The target is the LexA repressor from Clostridium: MLTEKQKEIFDIIKNYIENKKIPPTVREICKLSGISSTSAIRGYINKLEKEVYILKEKGCCRSIRIQKIS

The starting antibody Fv, numbered sequentially along each chain: VH: QVQLQQSGPELVRPGVSVKISCKGSGYDFTFSKMHWVKQSHAKSLEWIGVFFVFFDKANYNQKFKGRATMTVDKSSSTAYMELARLTSEDSAIYYCARLVYLADDDGYTDYWGQGTSVTVSS VL: DIVLTQSPASLAVSLGQRATISCRASESLEEFGANHLNWFQQKPGQPPKLLISAASDLASGVPARFIGSGSGTDFSLNIHPVEEDDTAMYFCQQNLQSPKTFGGGTKLEIK

Here is the predicted structure of the unmutated complex.
């Protein structure tokens, strides 16, 4: 189960993909979340991947894909 | 131009309900969430909850759960907050608010309704 | 609930000087290296307005003389130089966990 902040980051990623039709970069997530630290955003992304909310390819920019709807 | 327009002041007796509206314009209402905040005359701010329009789900502060009901009408881009069984302690200004990240490098910001004054008098 | 304690409750600062407002959280607001603490300004008769997000990130359109700092449980908002337009209430607010909570507020007056 995600914390409220973790769910907020997931919602940002999901909404970005639905609107832009491509996945966001880490820096775009920083801007969209209001969190300036890229290392913190990577922490949230790693948590979301561990909980199987998203999938990403290592070393690939714009590789995040939604795995869970909720 | 993003705007949140709230319904006007309410003067009500104890025990009744009030339903406050908040009409959003200038942005994609369905791709949003709406917060509701109470400000008492003691200047204290209390978070009532947030409605995730995208998920059509509410998350309430436990203090208000069972008395507050947040809903939306997507066709009119309007959010509602209804507060039941009012007492004098519910006399306050109620705000709808949207905290968002702006597209195209414009940064993070907020938009608030003008506030709805609710006075509960016996 | 996470309690936020602001100090001072009020202060008066001469034009051009520095104002410092502190906010202490009952629990750490840090997750994955980010601090989930916002600062809001509220001028008389107006709704609140976001100044700082994530402890130190300046909100859109806010002057750089507003500086947020701190981490974990201890945070501050510095205003330097203070201008006439800064007369307002200032609130810290945590958005790490529900319920979201606010500090009790600090009234800033310009002498």
């Amino acid at each position: 189960m995600l914390t409220e902040k973790q769910k907020e980051i997931f919602d940002i990623i999901k909404n970005y993909i639905e609107n832009k039709k491509i996945p966001p970069t880490v820096r775009e997530i920083c801007k969209l979340s209001g969190i300036s630290s890229t290392s913190a955003i990577r922490g949230y992304i790693n948590k979301l991947e561990k909980e199987v909310y998203i999938l990403k390819e290592k070393g690939c920019c714009r590789s995040i894909r939604i795995q869970k709807i909720s | 131009q993003v705007q949140l327009q709230q319904s006007g002041p309410e003067l009500v007796r104890p025990g009744v309900s009030v339903k406050i509206s908040c009409k959003g314009s200038g942005y994609d209402f369905t791709f949003s969430k709406m917060h509701w905040v109470k400000q008492s005359h003691a200047k204290s701010l209390e978070w009532i909850g947030v409605f995730f329009v995208f998920f059509d789900k509410a998350n309430y502060n436990q203090k208000f759960k069972g008395r507050a009901t947040m809903t939306v009408d997507k066709s009119s881009s309007t959010a509602y907050m209804e507060l039941a069984r009012l007492t004098s302690e519910d006399s306050a200004i109620y705000y709808c608010a949207r905290l968002v990240y702006l597209a195209d490098d414009d940064g993070y910001t907020d938009y608030w309704g003008q506030g709805t004054s609710v006075t509960v008098s016996s | 609930d996470i309690v936020l304690t602001q100090s001072p409750a009020s202060l008066a600062v001469s034009l051009g000087q520095r104002a410092t407002i502190s906010c202490r959280a009952s629990e750490s607001l840090e997750e994955f290296g980010a601090n989930h603490l916002n600062w809001f300004q509220q001028k008389p008769g107006q709704p609140p307005k976001l100044l700082i997000s994530a402890a130190s990130d300046l909100a859109s359109g806010v002057p750089a003389r507003f500086i947020g700092s701190g981490s974990g449980t201890d945070f501050s908002l510095n205003i330097h130089p203070v201008e006439e337009d800064d007369t307002a209430m200032y609130f810290c607010q945590q958005n790490l966990q529900s319920p979201k909570t606010f500090g009790g507020g600090t009234k800033l007056e310009i002498k």

All structures and outcomes here are computed, so they are predictions of binding rather than measurements.

What happens with methionine in place of heavy-chain Phe31, glycine in place of light-chain Glu31 and arginine in place of light-chain Ser53? Glu31, in CDR-L1, hydrogen-bonds to the target's Gln6 and Tyr44. Phe31 only grazes the target's Tyr16 and Asn19, and Ser53 its Gly34.

Prediction: The modelled interface deteriorates sharply, and no reliable pose emerges. Losing the glutamate's bonds is a plausible cause, but this round cannot separate the mutations.

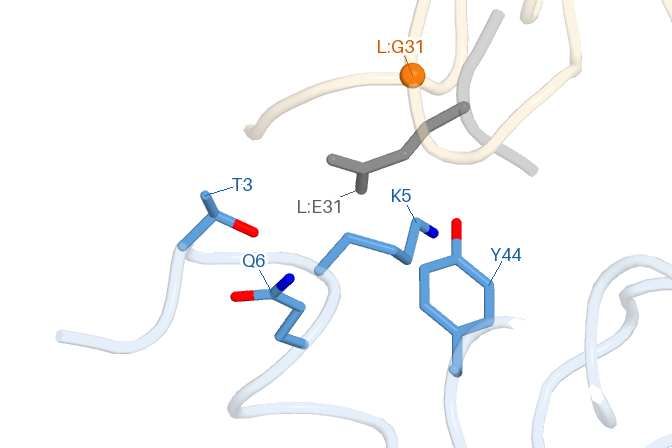
Glycine in place of light-chain Glu31 near the target's Gln6 and Tyr44, with the old side chain gray, the new residue orange and the target blue. Only one of the repeated predictions is pictured each time, with dashes for its possible hydrogen bonds; the text follows the consensus of the predictions, so the two can differ.

What about asparagine alone in place of light-chain Glu31, the partner of the target's Gln6 and Tyr44?

Prediction: Again the modelled interface deteriorates greatly, with no dependable pose. Asparagine can hydrogen-bond, but it is shorter and uncharged, and either difference could matter.

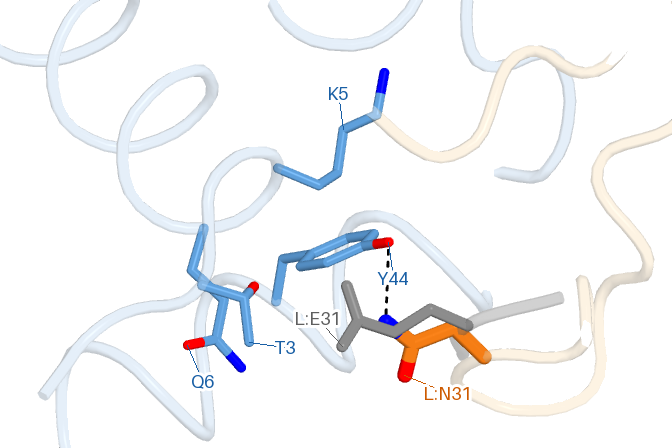
Asparagine in place of light-chain Glu31, with the target's Gln6 and Tyr44.

What follows from glycine in place of heavy-chain Asp105, a CDR-H3 residue with no stable target contact?

Prediction: The modelled interface holds level, and the starting design remains the incumbent. Glycine makes no contact either, though the pose shifts and heavy-chain Lys33 trades the target's Glu8 for its Ser33 backbone.

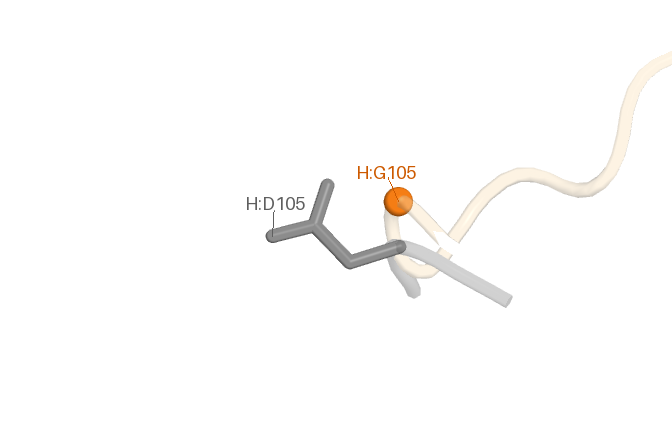
Glycine in place of heavy-chain Asp105, old binder overlaid on the new pose, with no target residue nearby.

How does alanine fare in place of light-chain Ser98, which brushes the target's Glu4 from CDR-L3?

Prediction: There is little change. Alanine brushes Glu4 too, so the hydroxyl seems to contribute little here.

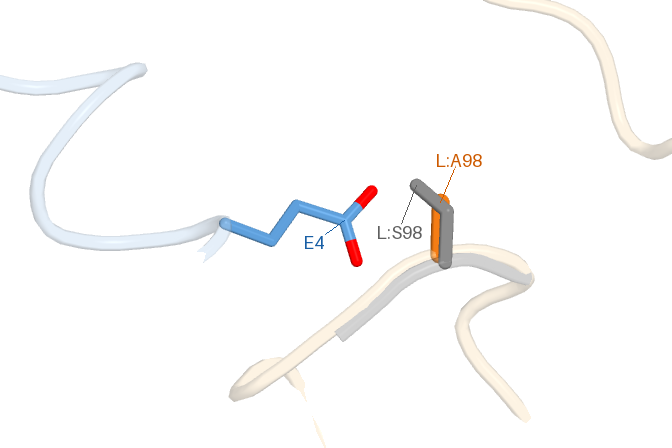
Alanine in place of light-chain Ser98, overlaid beside the target's Glu4.

And glycine in place of light-chain Asp57, which hydrogen-bonds from CDR-L2 to the target's Ser36?

Prediction: The modelled interface is about as good as before. The bond disappears, which suggests it is dispensable.

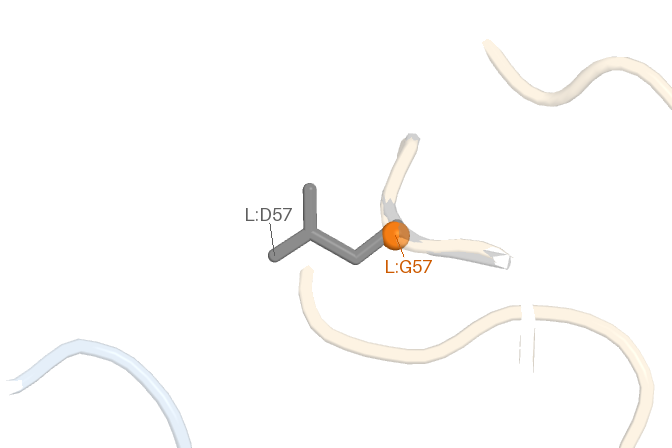
Glycine in place of light-chain Asp57, overlaid, with no target residue close enough to draw.

Can aspartate serve in place of light-chain Glu31, against the target's Gln6 and Tyr44?

Prediction: A steep deterioration follows, without a trustworthy pose. Aspartate keeps the charge but is one methylene shorter, so reach probably matters.

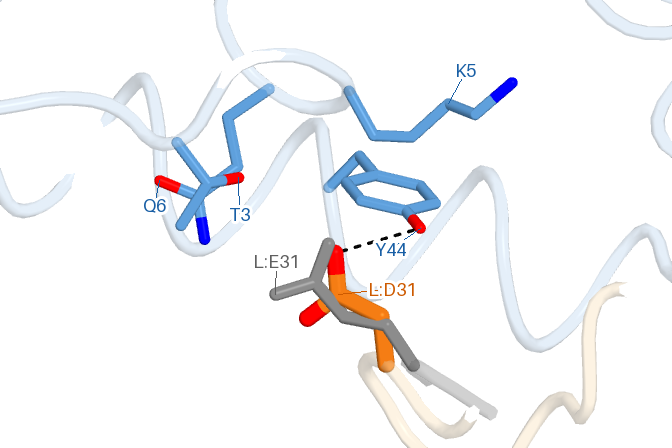
Aspartate in place of light-chain Glu31, with the target's Gln6 and Tyr44.

What does arginine do alone in place of light-chain Ser53, a framework residue just touching the target's Gly34?

Prediction: The modelled interface neither improves nor deteriorates appreciably. Arginine hydrogen-bonds to the target's Gly34 backbone and Ser36, yet these bonds bring no evident gain. This mutation alone therefore does not explain the first round.

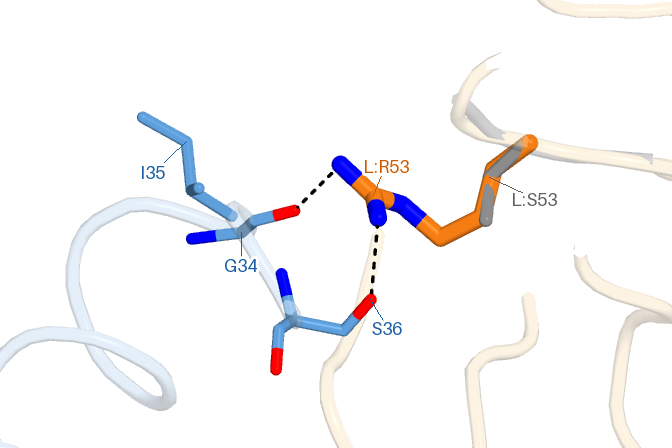
Arginine in place of light-chain Ser53, overlaid beside the target's Gly34, Ile35 and Ser36.

What of tryptophan in place of light-chain His36? This CDR-L1 histidine rests against the target's Lys5 and Ile35 and hydrogen-bonds to its Tyr44.

Prediction: The modelled interface deteriorates severely, leaving no credible pose. The double ring may be too bulky for this space.

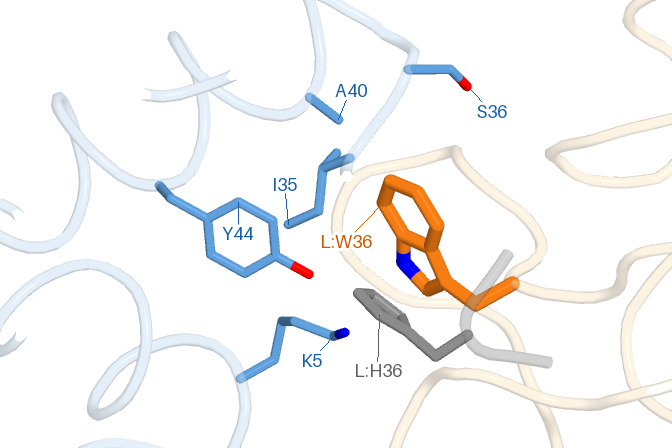
Tryptophan in place of light-chain His36, among the target's Lys5, Ile35 and Tyr44.

Suppose lysine goes in place of light-chain Phe32, which lies against the target's helix at Ala40, Gly43, Tyr44 and Lys47?

Prediction: The deterioration is large, and the pose becomes uncertain. Glycine and alanine leave a flat patch that likely suits a ring, whereas lysine would bring positive charge near the target's Lys47.

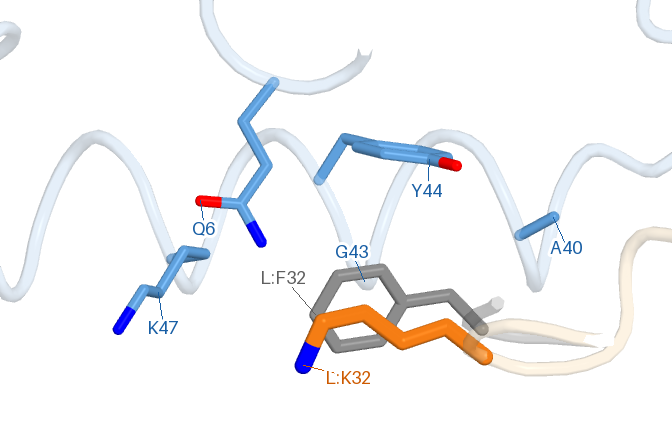
Lysine in place of light-chain Phe32, laid onto the earlier pose beside the target's Ala40, Gly43, Tyr44 and Lys47.

What of phenylalanine in place of light-chain His36, amid the target's Lys5, Ile35 and Tyr44?

Prediction: The modelled interface improves, and this design becomes the incumbent. Phenylalanine gives up the hydrogen bond but packs against all these neighbours, while heavy-chain Phe55 gains contact with the target's Ile12. A single nonpolar ring apparently fills the site well.

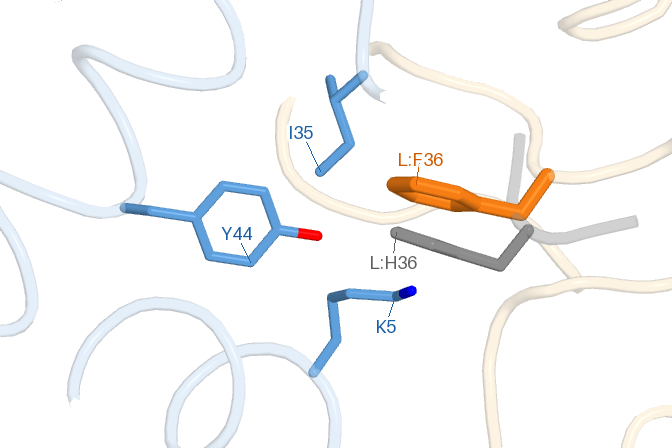
Phenylalanine in place of light-chain His36, with the target's Lys5, Ile35 and Tyr44.

What comes of arginine in place of heavy-chain Phe55, aspartate in place of light-chain Phe36 and tyrosine in place of light-chain Asp57? Phe55, in CDR-H2, covers the target's Ile12 and Asn15, Phe36 meets its Lys5, Ile35 and Tyr44, and Asp57 now only skims its Ser36.

Prediction: The modelled interface deteriorates heavily, and no pose is convincing. Putting charges where rings met nonpolar surface may be costly, though no single mutation can be blamed.

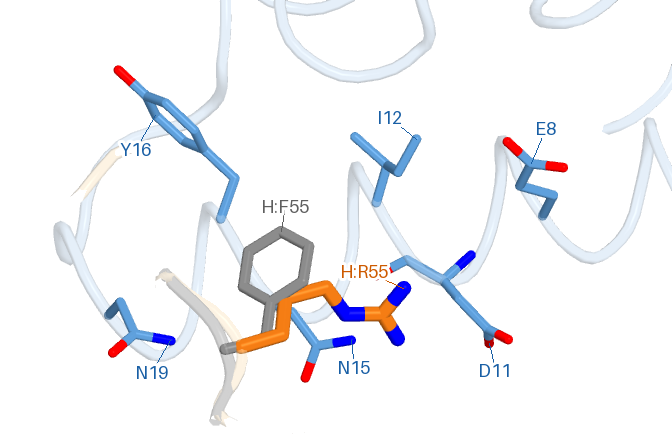
Arginine in place of heavy-chain Phe55, laid onto the earlier pose near the target's Asp11, Ile12 and Asn15.

How does tyrosine do in place of light-chain Glu31, which now hydrogen-bonds to the target's Thr3 as well as Gln6 and Tyr44?

Prediction: The modelled interface falls far below the incumbent's, with no reliable pose. Tyrosine has length, but its rigid, neutral ring presumably cannot reproduce the carboxylate's bonds.

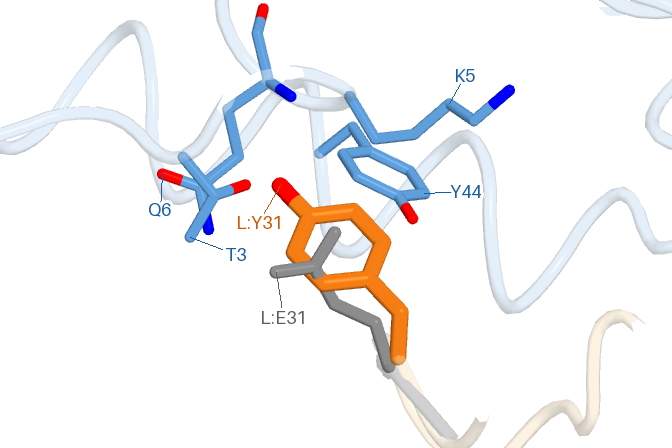
Tyrosine in place of light-chain Glu31, laid onto the earlier pose by the target's Thr3, Gln6 and Tyr44.

And tyrosine in place of light-chain Lys100? This CDR-L3 lysine forms a salt bridge with the target's Glu4 in the starting design, but has no steady partner in the incumbent.

Prediction: The modelled interface improves, giving a new incumbent. Tyrosine hydrogen-bonds to the target's Lys5, and heavy-chain Leu102 settles against the target's Cys30 and Ser36. Replacing an idle positive charge near Lys5 with a bonding partner may explain the gain.

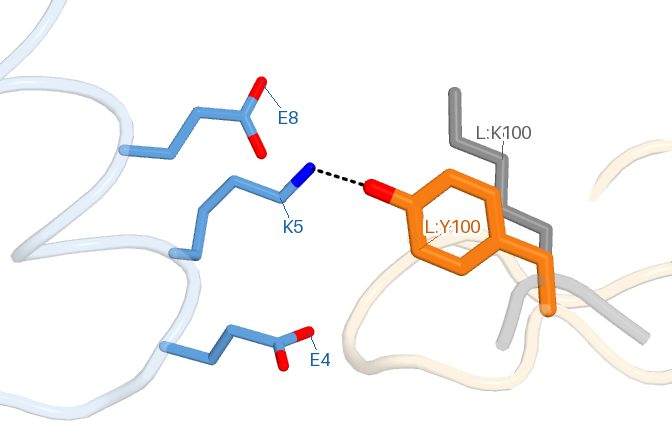
Tyrosine in place of light-chain Lys100, with the target's Glu4, Lys5 and Glu8.

What happens with arginine in place of light-chain Phe36, which nestles against the target's Lys5, Ile35 and Tyr44?

Prediction: The modelled interface deteriorates badly. Arginine touches Ile35 and hydrogen-bonds to Tyr44 but loses Lys5, perhaps through charge repulsion. Heavy-chain Leu102 also loses its packing.

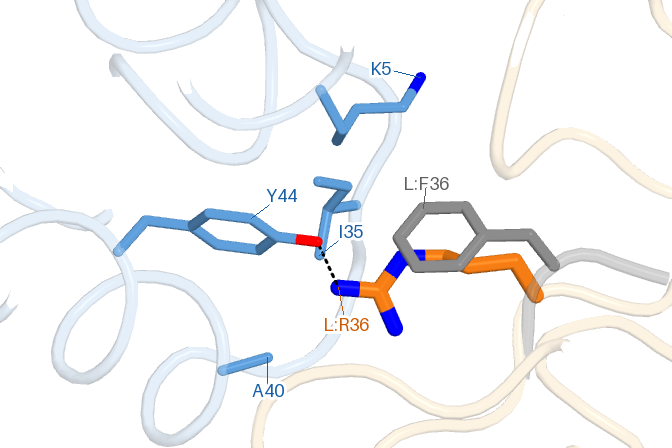
Arginine in place of light-chain Phe36, with the target's Lys5, Ile35 and Tyr44.

What about asparagine in place of heavy-chain Lys57, lysine in place of heavy-chain Asn59 and asparagine in place of light-chain Glu31? Lys57 forms a salt bridge with the target's Asp11, Asn59 grazes its Glu4, and Glu31 bonds to its Thr3, Gln6 and Tyr44.

Prediction: A large deterioration results. Lys59 forms salt bridges with the target's Glu4 and Glu8, but Asn57 loses Asp11 and Asn31 keeps only Tyr44. Given its earlier result alone, Asn31 is a likely contributor.

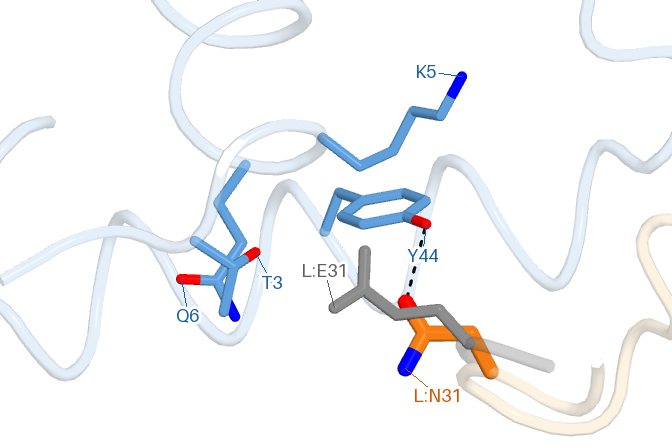
Asparagine in place of light-chain Glu31, with the target's Thr3, Gln6 and Tyr44.

What follows from aspartate in place of heavy-chain Phe54, glutamine in place of heavy-chain Leu102 and asparagine in place of light-chain Ser98? Phe54 skims the target's Ile12 and Asn19, Leu102 lies against its Cys30, Lys31, Gly34 and Ser36, and Ser98 now hydrogen-bonds to its Glu4.

Prediction: The modelled interface is essentially unchanged, and the incumbent stays. Asp54 hydrogen-bonds to the target's Asn15 and Asn19, Asn98 still bonds to Glu4, and Gln102 only brushes Lys31. Gains and losses may cancel.

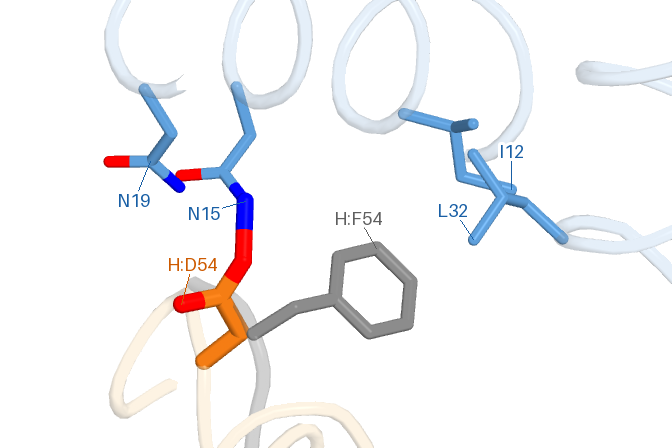
Aspartate in place of heavy-chain Phe54, with the target's Ile12, Asn15 and Asn19.

How does leucine fare in place of light-chain Phe36, against the target's Lys5, Ile35 and Tyr44?

Prediction: The modelled interface deteriorates, though less than with arginine. Leucine retains only Ile35, suggesting that the site needs a ring's flat breadth as well as nonpolar character.

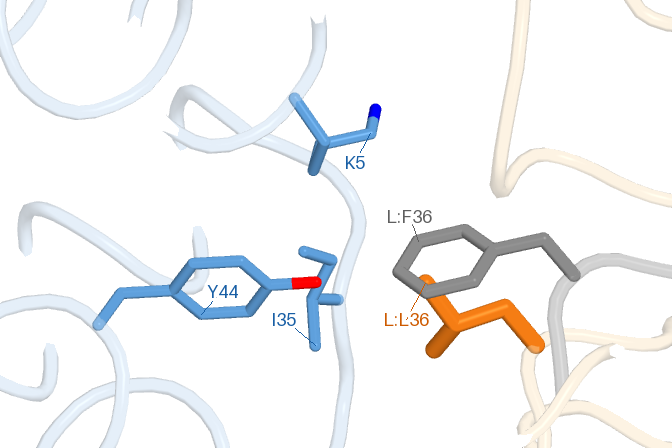
Leucine in place of light-chain Phe36, with the target's Lys5, Ile35 and Tyr44.

What comes of three heavy-chain mutations: threonine in place of Phe31, glutamate in place of Ala103 and histidine in place of Tyr108? Phe31 leans on the target's Lys20, Ala103 grazes its Lys31, and Tyr108 hydrogen-bonds to its Ser36.

Prediction: The modelled interface improves, and this design takes over. His108 hydrogen-bonds to the target's Gly34 backbone, while Thr31 only brushes its Leu32 and Glu103 its Lys31. Elsewhere, heavy-chain Lys33 gains the target's Ser33 backbone and heavy-chain Phe54 its Leu32. The contacts do not reveal which mutation helps.

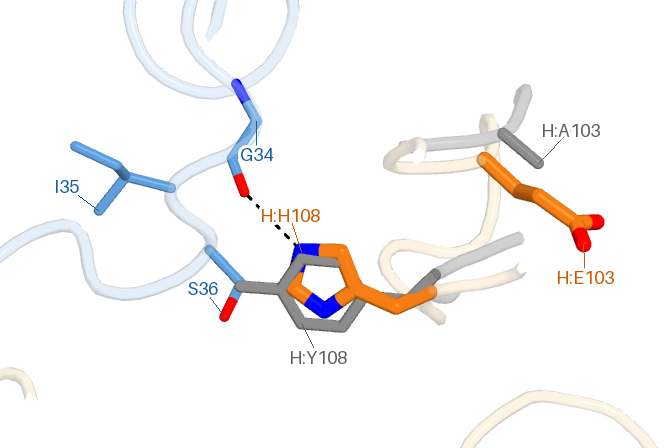
Histidine in place of heavy-chain Tyr108 and glutamate in place of heavy-chain Ala103, with the target's Gly34, Ile35 and Ser36.

This is the best design overall, with a confidently modelled interface far better than the starting one. It carries light-chain Phe36 and Tyr100 and heavy-chain Thr31, Glu103 and His108: VH: QVQLQQSGPELVRPGVSVKISCKGSGYDFTTSKMHWVKQSHAKSLEWIGVFFVFFDKANYNQKFKGRATMTVDKSSSTAYMELARLTSEDSAIYYCARLVYLEDDDGHTDYWGQGTSVTVSS VL: DIVLTQSPASLAVSLGQRATISCRASESLEEFGANFLNWFQQKPGQPPKLLISAASDLASGVPARFIGSGSGTDFSLNIHPVEEDDTAMYFCQQNLQSPYTFGGGTKLEIK

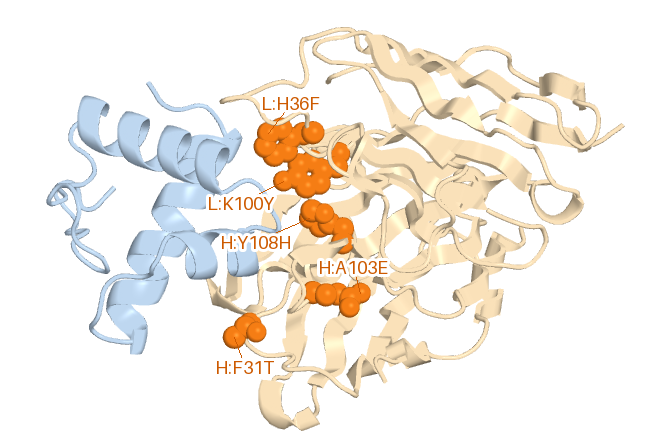
The final complex, target pale blue and binder pale orange, with changed side chains as orange spheres.

The predictions favor a light-chain grip around the target's Tyr44. Light-chain position 31 wants glutamate's long carboxylate for the target's Thr3, Gln6 and Tyr44. Light-chain 32 suits a ring on the target's Ala40 and Gly43, and light-chain 36 prefers phenylalanine amid its Lys5, Ile35 and Tyr44. Tyrosine at light-chain 100 bonds to the target's Lys5 and Glu8.

In the heavy chain, Phe52, Phe54 and Phe55 cover the target's helix from Glu8 to Tyr16, while Lys33, Asp104 and Asp106 pair with its Glu8, Lys31 and Arg27 respectively. These contacts are not tested singly, and Phe54 appears negotiable.

The predictions disfavor shorter or aromatic substitutes at light-chain 31, lysine at light-chain 32, and oversized, charged or aliphatic side chains at light-chain 36. Extra hydrogen bonds at the periphery do not by themselves promise stronger predicted binding.